Substitutions in a minibinder against a DUF5675 protein

The target was a DUF5675 domain-containing protein from Bacteroidota, and the starting design was a 69-residue minibinder.

Target sequence: MELQLTRTYHPNGTNGILLFNGTELCKTVELPWKNNQPRVSCIPEGQYRLRRRHSPRFKAHFEVMEVKDRKYILFHAANDAGKELRGCIAPVLQHTGEGKGSSSRAALEKMIDRLYPLLDNGNVITLTIKNAES

Starting design: MKYTAEDLIKIAERYGSEYPDSLYAMYEDIAKDPSIELIEEAIEILEELGDEKYSESLEILRALLKEKQ

Modelled complex:
């Protein structure tokens, strides 16, 4: 099961398209790339395992596992990466600017509806993050 | 003075979205199922940051660690 995040890097944020088995599921917003510096950078390109997570603040969401030198990198709802993210990834339905989008909670619900049943059945979901220009 | 992991969450809530989401998530896990390793890791992160706004949280984490040992 493959989830693919193709990114476009901008000075004020990183905008992405999230594909599930080749079909767009939603879009994403993240912080700019700053050499994986904690709390100011999006995470490195590469492959990661995804798991479901639930908490009082973030409710149903996801964690990106085993990121080099990072912990607790989540997919959680947010429309403005610069204001609301410190390294995590926010699903959105549309981009509205660099690192900005809309309807993040609805986008997260699409991820949950599609992916939670697969994870609950014991499937491994691999997130591959890459540059759209590569 | 007696501290709980809920005090970490209350402090983080005062900062709203300015508080690092990953640290907030770490505090939630500490509150749910505390471990020496996780508490020590949180302390290391806050010490590395060195920002005065984390000083209350450091005090709480150190007290929680002492209770665990």
């Amino acid at each position: 099961m493959e989830l693919q995040l193709t990114r476009t890097y901008h000075p004020n944020g990183t905008n992405g398209i999230l594909l599930f088995n080749g079909t767009e599921l939603c879009k994403t917003v993240e912080l700019p790339w700053k050499n994986n510096q904690p709390r100011v950078s999006c995470i490195p390109e590469g492959q990661y395992r995804l798991r479901r997570r639930h908490s009082p603040r973030f409710k149903a969401h996801f964690e990106v596992m085993e990121v080099k030198d990072r912990k607790y990198i989540l997919f959680h709802a947010a429309n403005d990466a610069g204001k609301e993210l410190r390294g995590c990834i926010a699903p959105v339905l549309q981009h509205t600017g660099e690192g900005k989008g809309s309807s993040s909670r609805a986008a997260l619900e699409k991820m949950i509806d599609r992916l939670y049943p697969l994870l609950d059945n014991g499937n491994v979901i691999t997130l591959t993050i890459k540059n759209a220009e590569s | 003075m007696k501290y709980t992991a809920e005090d970490l969450i209350k402090i983080a809530e005062r900062y709203g979205s300015e508080y690092p989401d990953s640290l907030y998530a770490m505090y939630e896990d500490i509150a749910k199922d505390p471990s020496i390793e996780l508490i020590e890791e949180a302390i290391e992160i806050l010490e590395e940051l060195g920002d005065e706004k984390y000083s209350e949280s450091l005090e709480i984490l150190r007290a929680l660690l002492k209770e665990k040992q």

All structures and binding effects described here were computed, not measured.

The binder sat mainly on its second helix, whose residues from Asp21 to Asp29 met target strands and loops, including Arg53, Arg57, Tyr72 and His76. The preceding loop lay against target Arg39, Glu84 and Arg86, and the third helix reached target Arg39 and Lys71. Each candidate was made from, and compared with, the best design so far, called the template.

1. Tyr24→Leu replaced a second-helix ring that packed on target Arg57. Predicted binding went down sharply, and the candidate could not be placed reliably. A flat aromatic face probably supported the arginine better than a short, branched side chain could.

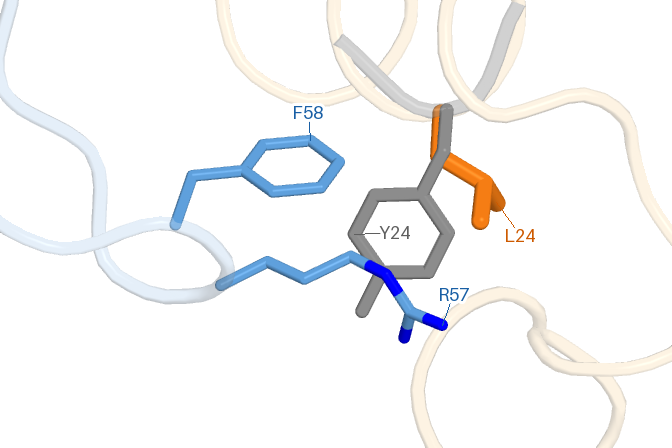
Tyr24→Leu beside target Arg57 and Phe58, with the old side chain gray, the new one orange and target residues blue. Only one of the repeated predictions is pictured each time, with dashes for its possible hydrogen bonds; a bond that most other predictions lack is treated as absent in the text.

2. Asp21→Ile was paired with Glu41→Gln. Asp21 hydrogen-bonded to target His76 and the Arg86 backbone while packing on Phe58, Leu85, Arg86 and Cys88; third-helix Glu41 formed a salt bridge with target Lys71. Predicted affinity was flagged as far lower, with no dependable pose. Isoleucine cannot make aspartate's side-chain hydrogen bonds, and glutamine has no charge, but the two effects could not be separated.

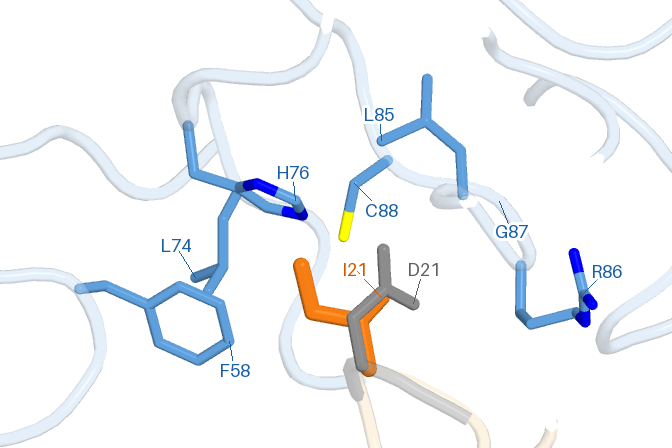
Asp21→Ile, overlaid on the template's pose, near target Phe58, His76 and Arg86.

3. Asp29→Asn altered a second-helix residue that salt-bridged to target Arg53 and both hydrogen-bonded to and packed on Tyr72. The variant was predicted to bind much less tightly than the template, and its position was uncertain. Asparagine is nearly the same size, so the missing negative charge was the likely cause.

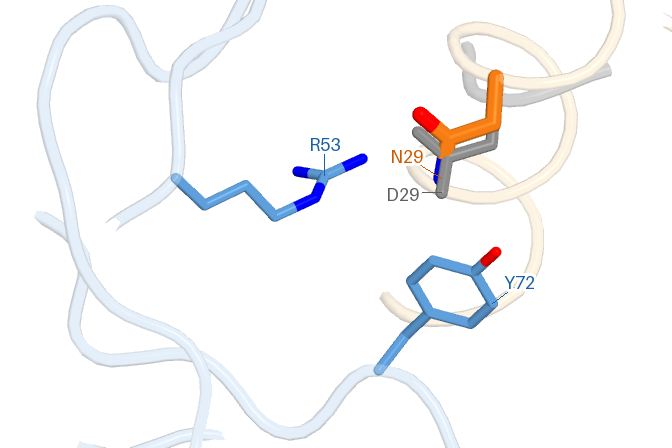
Asp29→Asn, overlaid on the template's pose, with target Arg53 and Tyr72.

4. Asp21→Glu lengthened the acid held between target His76 and the Arg86 backbone. With this applied, modelled binding fell. Glu21 kept both hydrogen bonds and most of the packing, but no longer packed on His76. The site appeared to fit the shorter acid better.

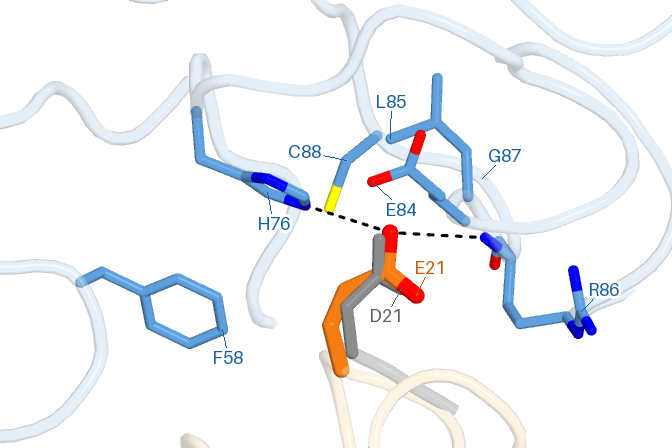
Asp21→Glu among target Phe58, His76, Leu85, Arg86 and Cys88.

5. Glu28→Gln changed a second-helix residue that hydrogen-bonded to target Ser55 and the Arg57 backbone. The candidate behaved in the prediction as a severely compromised binder, with no clear placement. A carboxylate accepts hydrogen bonds at both oxygens, and turning one into a donor may have broken that arrangement.

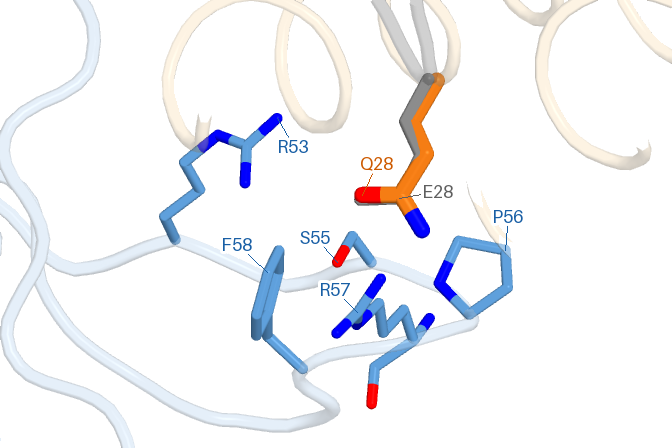
Glu28→Gln, overlaid on the template's pose, beside target Ser55, Pro56 and Arg57.

6. Ile45→Ala shortened a third-helix side chain that only grazed target Arg39. Predicted binding dropped steeply, and no trustworthy complex emerged. So slight a contact did not explain the loss; isoleucine may have helped hold the binder's own helices in position.

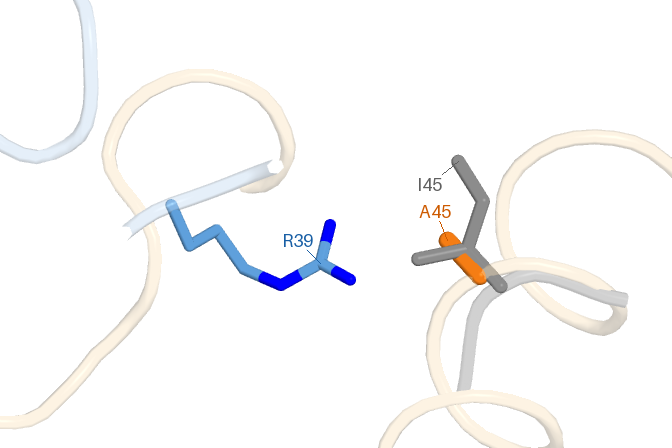
Ile45→Ala, overlaid on the template's pose, near target Arg39.

7. Pro20→Leu came with Asp29→His. Pro20, in the loop before the second helix, packed on target Arg39 and Arg86, while Asp29 engaged target Arg53 and Tyr72. Computed affinity was far lower, and the pose was unresolved. Losing the charge at 29 could have sufficed, as with asparagine, so the cost of replacing the rigid proline remained unknown.

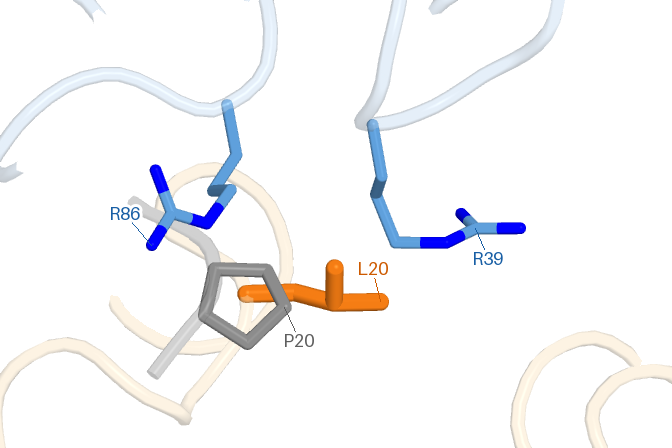
Pro20→Leu, overlaid on the template's pose, with target Arg39 and Arg86.

8. Glu41→Ser and Leu49→Ile were both in the third helix, where Glu41 salt-bridged to target Lys71 and Leu49 packed on target Arg39. The variant was predicted to bind more tightly and became the template. Ser41 still packed on Lys71, and Ile49 on Arg39. Binder Glu28 gained packing on target Pro56, while binder Asp21 lost its packing on Arg86. The Lys71 salt bridge seemed dispensable, though this candidate could not apportion the gain.

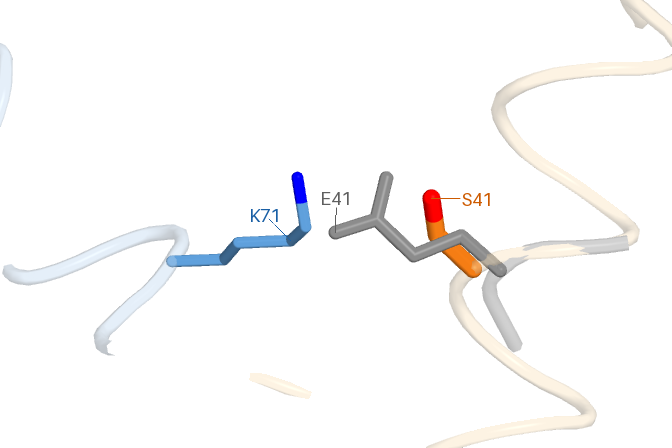
Glu41→Ser beside target Lys71.

9. Ile49→Leu reverted the residue packing on target Arg39, leaving Ser41 in place. Modelled binding went down. Leu49 also packed on Arg39, but binder Asp21 lost contact with target Leu85. Isoleucine therefore helped in this background, perhaps by subtly changing how the binder was seated.

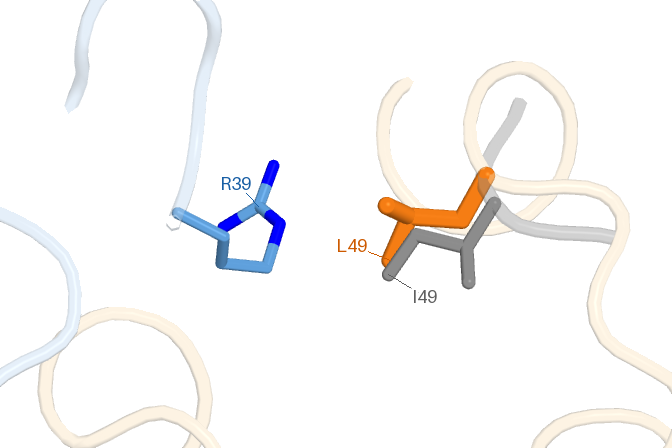
Ile49→Leu beside target Arg39.

10. Glu18→Tyr was combined with Glu28→Tyr. Glu18, in the loop, just brushed target Arg86; Glu28 hydrogen-bonded to target Ser55 and the Arg57 backbone and packed on Pro56 and Arg57. The prediction was a much weaker binder without a settled pose. Losing the carboxylate at 28 was a plausible cause, given the glutamine result, but Tyr18 was not tested alone.

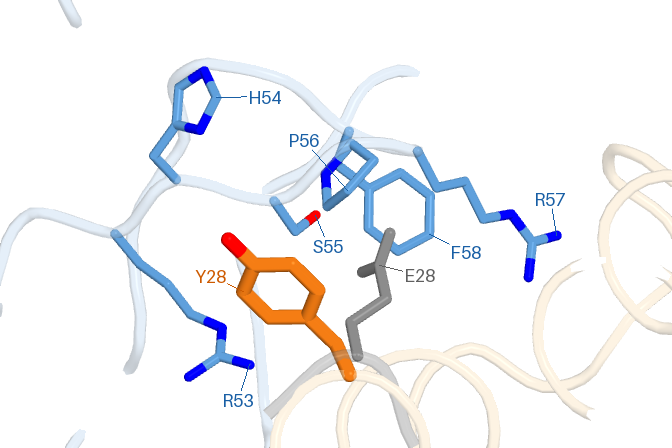
Glu28→Tyr beside target Ser55, Pro56 and Arg57.

11. Ala25→Val enlarged a small residue in the middle of the second helix that packed on target Tyr72. Predicted binding fell heavily, and the binder found no convincing placement. Valine probably crowded a close-fitting spot, and its branching also suits a helix less well.

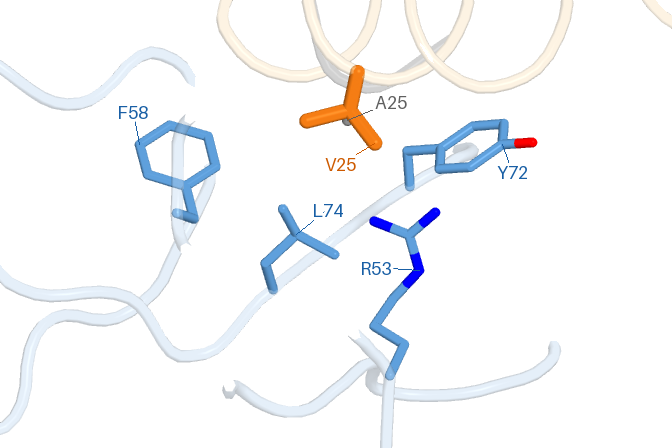
Ala25→Val among target Arg53, Phe58, Tyr72 and Leu74.

12. Asp29→Gln put a longer, neutral amide in place of the acid that engaged target Arg53 and Tyr72. Computed affinity was flagged as much lower, and the complex was poorly defined. Every replacement tried here had removed the negative charge, which pointed to the Arg53 salt bridge as an anchor.

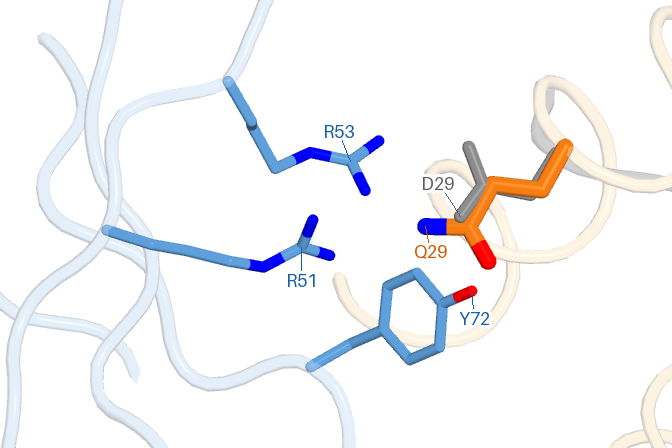
Asp29→Gln, overlaid on the template's pose, with target Arg51, Arg53 and Tyr72.

13. Met26→Glu replaced a second-helix side chain that packed on target Tyr72. The variant was expected to bind far less tightly, and no reliable pose was obtained. Even on this basic target surface, a charged group was probably a poor substitute for nonpolar contact with the ring.

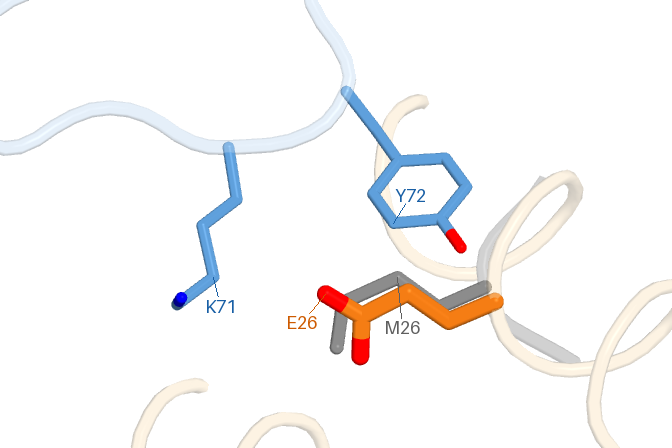
Met26→Glu, overlaid on the template's pose, near target Lys71 and Tyr72.

14. Ser22→Asp changed a residue early in the second helix that hydrogen-bonded to the backbone of target Lys71 and Tyr72 and packed on Tyr72. Predicted binding went up, and this candidate became the template. Asp22 gave up those hydrogen bonds but stayed on Tyr72, and it packed and formed a salt bridge with target Arg39, the likely source of the gain. Binder Leu23 now packed on Arg39, Asp21 regained its packing on Arg86, and Ser41 traded packing on Lys71 for a hydrogen bond. Binder Glu28 and Leu38 lost their packing on target Pro56 and Tyr72, respectively.

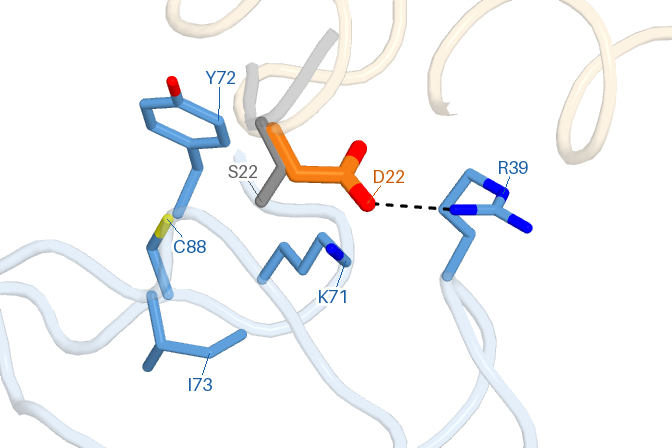
Ser22→Asp among target Arg39, Lys71 and Tyr72.

15. Met26→Asp placed a short acid where methionine lay against target Tyr72. The candidate was modelled as a badly compromised binder whose position could not be established. As with glutamate, the likely cost was an exchange of nonpolar packing for a charge that prefers water.

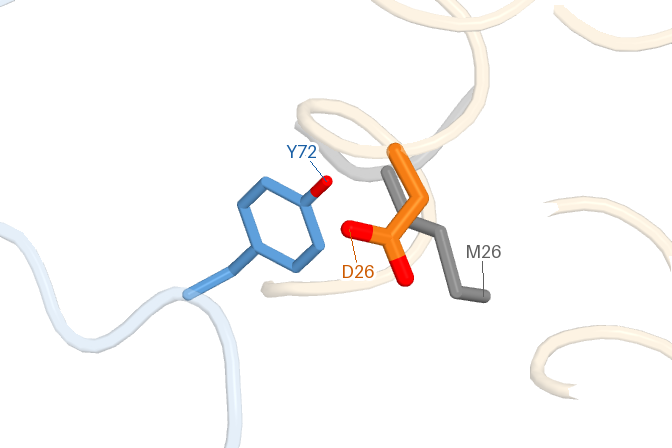
Met26→Asp, overlaid on the template's pose, beside target Tyr72.

16. Ile45→Tyr introduced a large ring at the third-helix position that lightly touched target Arg39. Predicted binding went down sharply. Tyr45 hydrogen-bonded to Arg39, but binder Pro20 lost its packing on target Arg86, and Asp21 lost its packing on Leu85 and Arg86. The ring may have shifted the binder off that loop. With alanine also disfavored, the position appeared to need an intermediate size.

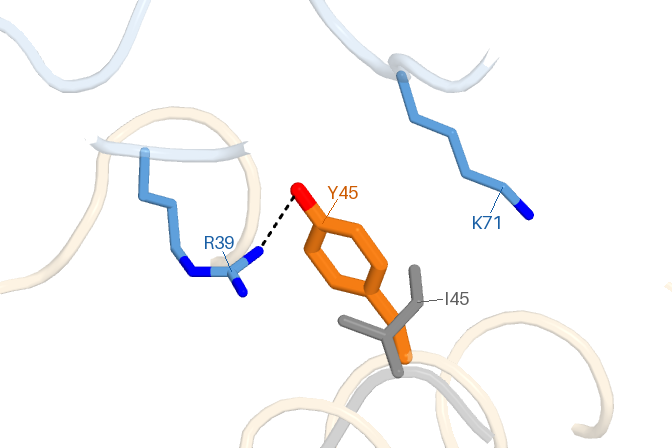
Ile45→Tyr near target Arg39 and Lys71.

17. Ala25→Gly removed the methyl group from a residue that packed on target Tyr72 and whose backbone hydrogen-bonded to target Arg53. Computed affinity was far lower, with no credible pose. Glycine probably left a gap and loosened the helix. Together with valine, it suggested that alanine offered both the fitting size and good helix support.

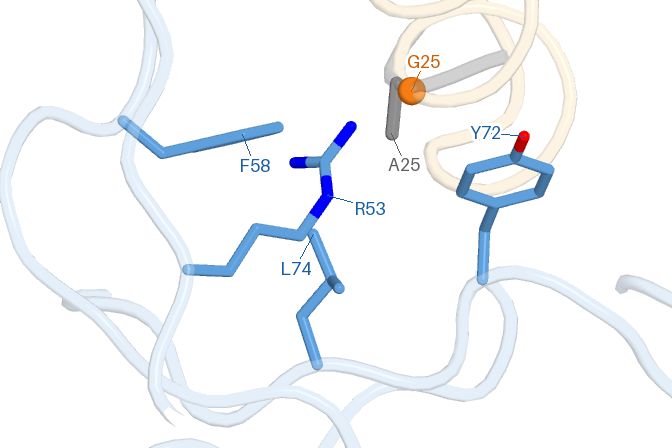
Ala25→Gly among target Arg53, Phe58, Tyr72 and Leu74.

18. Met26→Phe exchanged the flexible side chain on target Tyr72 for an aromatic one. The variant was predicted to bind less tightly than the template. Phe26 still packed on Tyr72, but binder Ser41 lost its hydrogen bond to target Lys71. Nonpolar character seemed to preserve the pose where the acids had not, although the rigid ring apparently fitted less well than methionine.

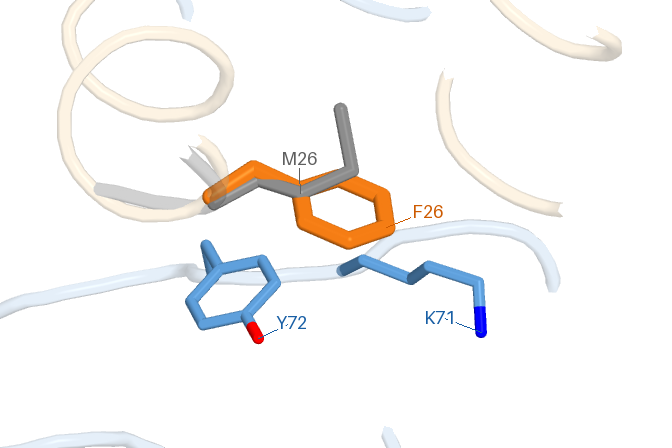
Met26→Phe near target Lys71 and Tyr72.

The best design was candidate 14, carrying Ser22→Asp, Glu41→Ser and Leu49→Ile. It was predicted to bind far better than the start, and its interface was modelled with confidence.

Final design: MKYTAEDLIKIAERYGSEYPDDLYAMYEDIAKDPSIELIESAIEILEEIGDEKYSESLEILRALLKEKQ

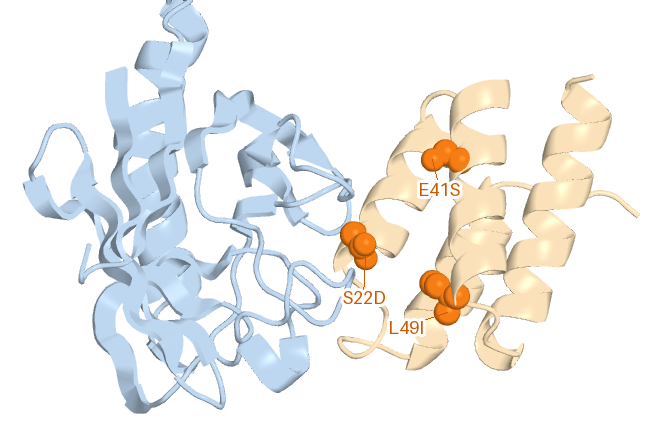
The final complex, with the target pale blue, the binder pale orange and side chains that differ from the start as orange spheres.

For this target, the predictions favored a second helix with precisely placed acids: Asp21 for target His76 and the Arg86 backbone, Asp22 for Arg39, Glu28 for Ser55 and the Arg57 backbone, and Asp29 for Arg53 and Tyr72. Between them, they favored aromatic Tyr24 against target Arg57, and small Ala25 and flexible, nonpolar Met26 against target Tyr72. On the third helix, isoleucine was preferred at 45 and 49, near target Arg39, while serine was acceptable at 41 without a salt bridge to Lys71. The predictions argued against neutralizing the acids at 28 and 29, lengthening the one at 21, placing an acid or a phenyl ring at 26, swapping the ring at 24 for leucine, and moving to a larger or smaller side chain at 25 or 45.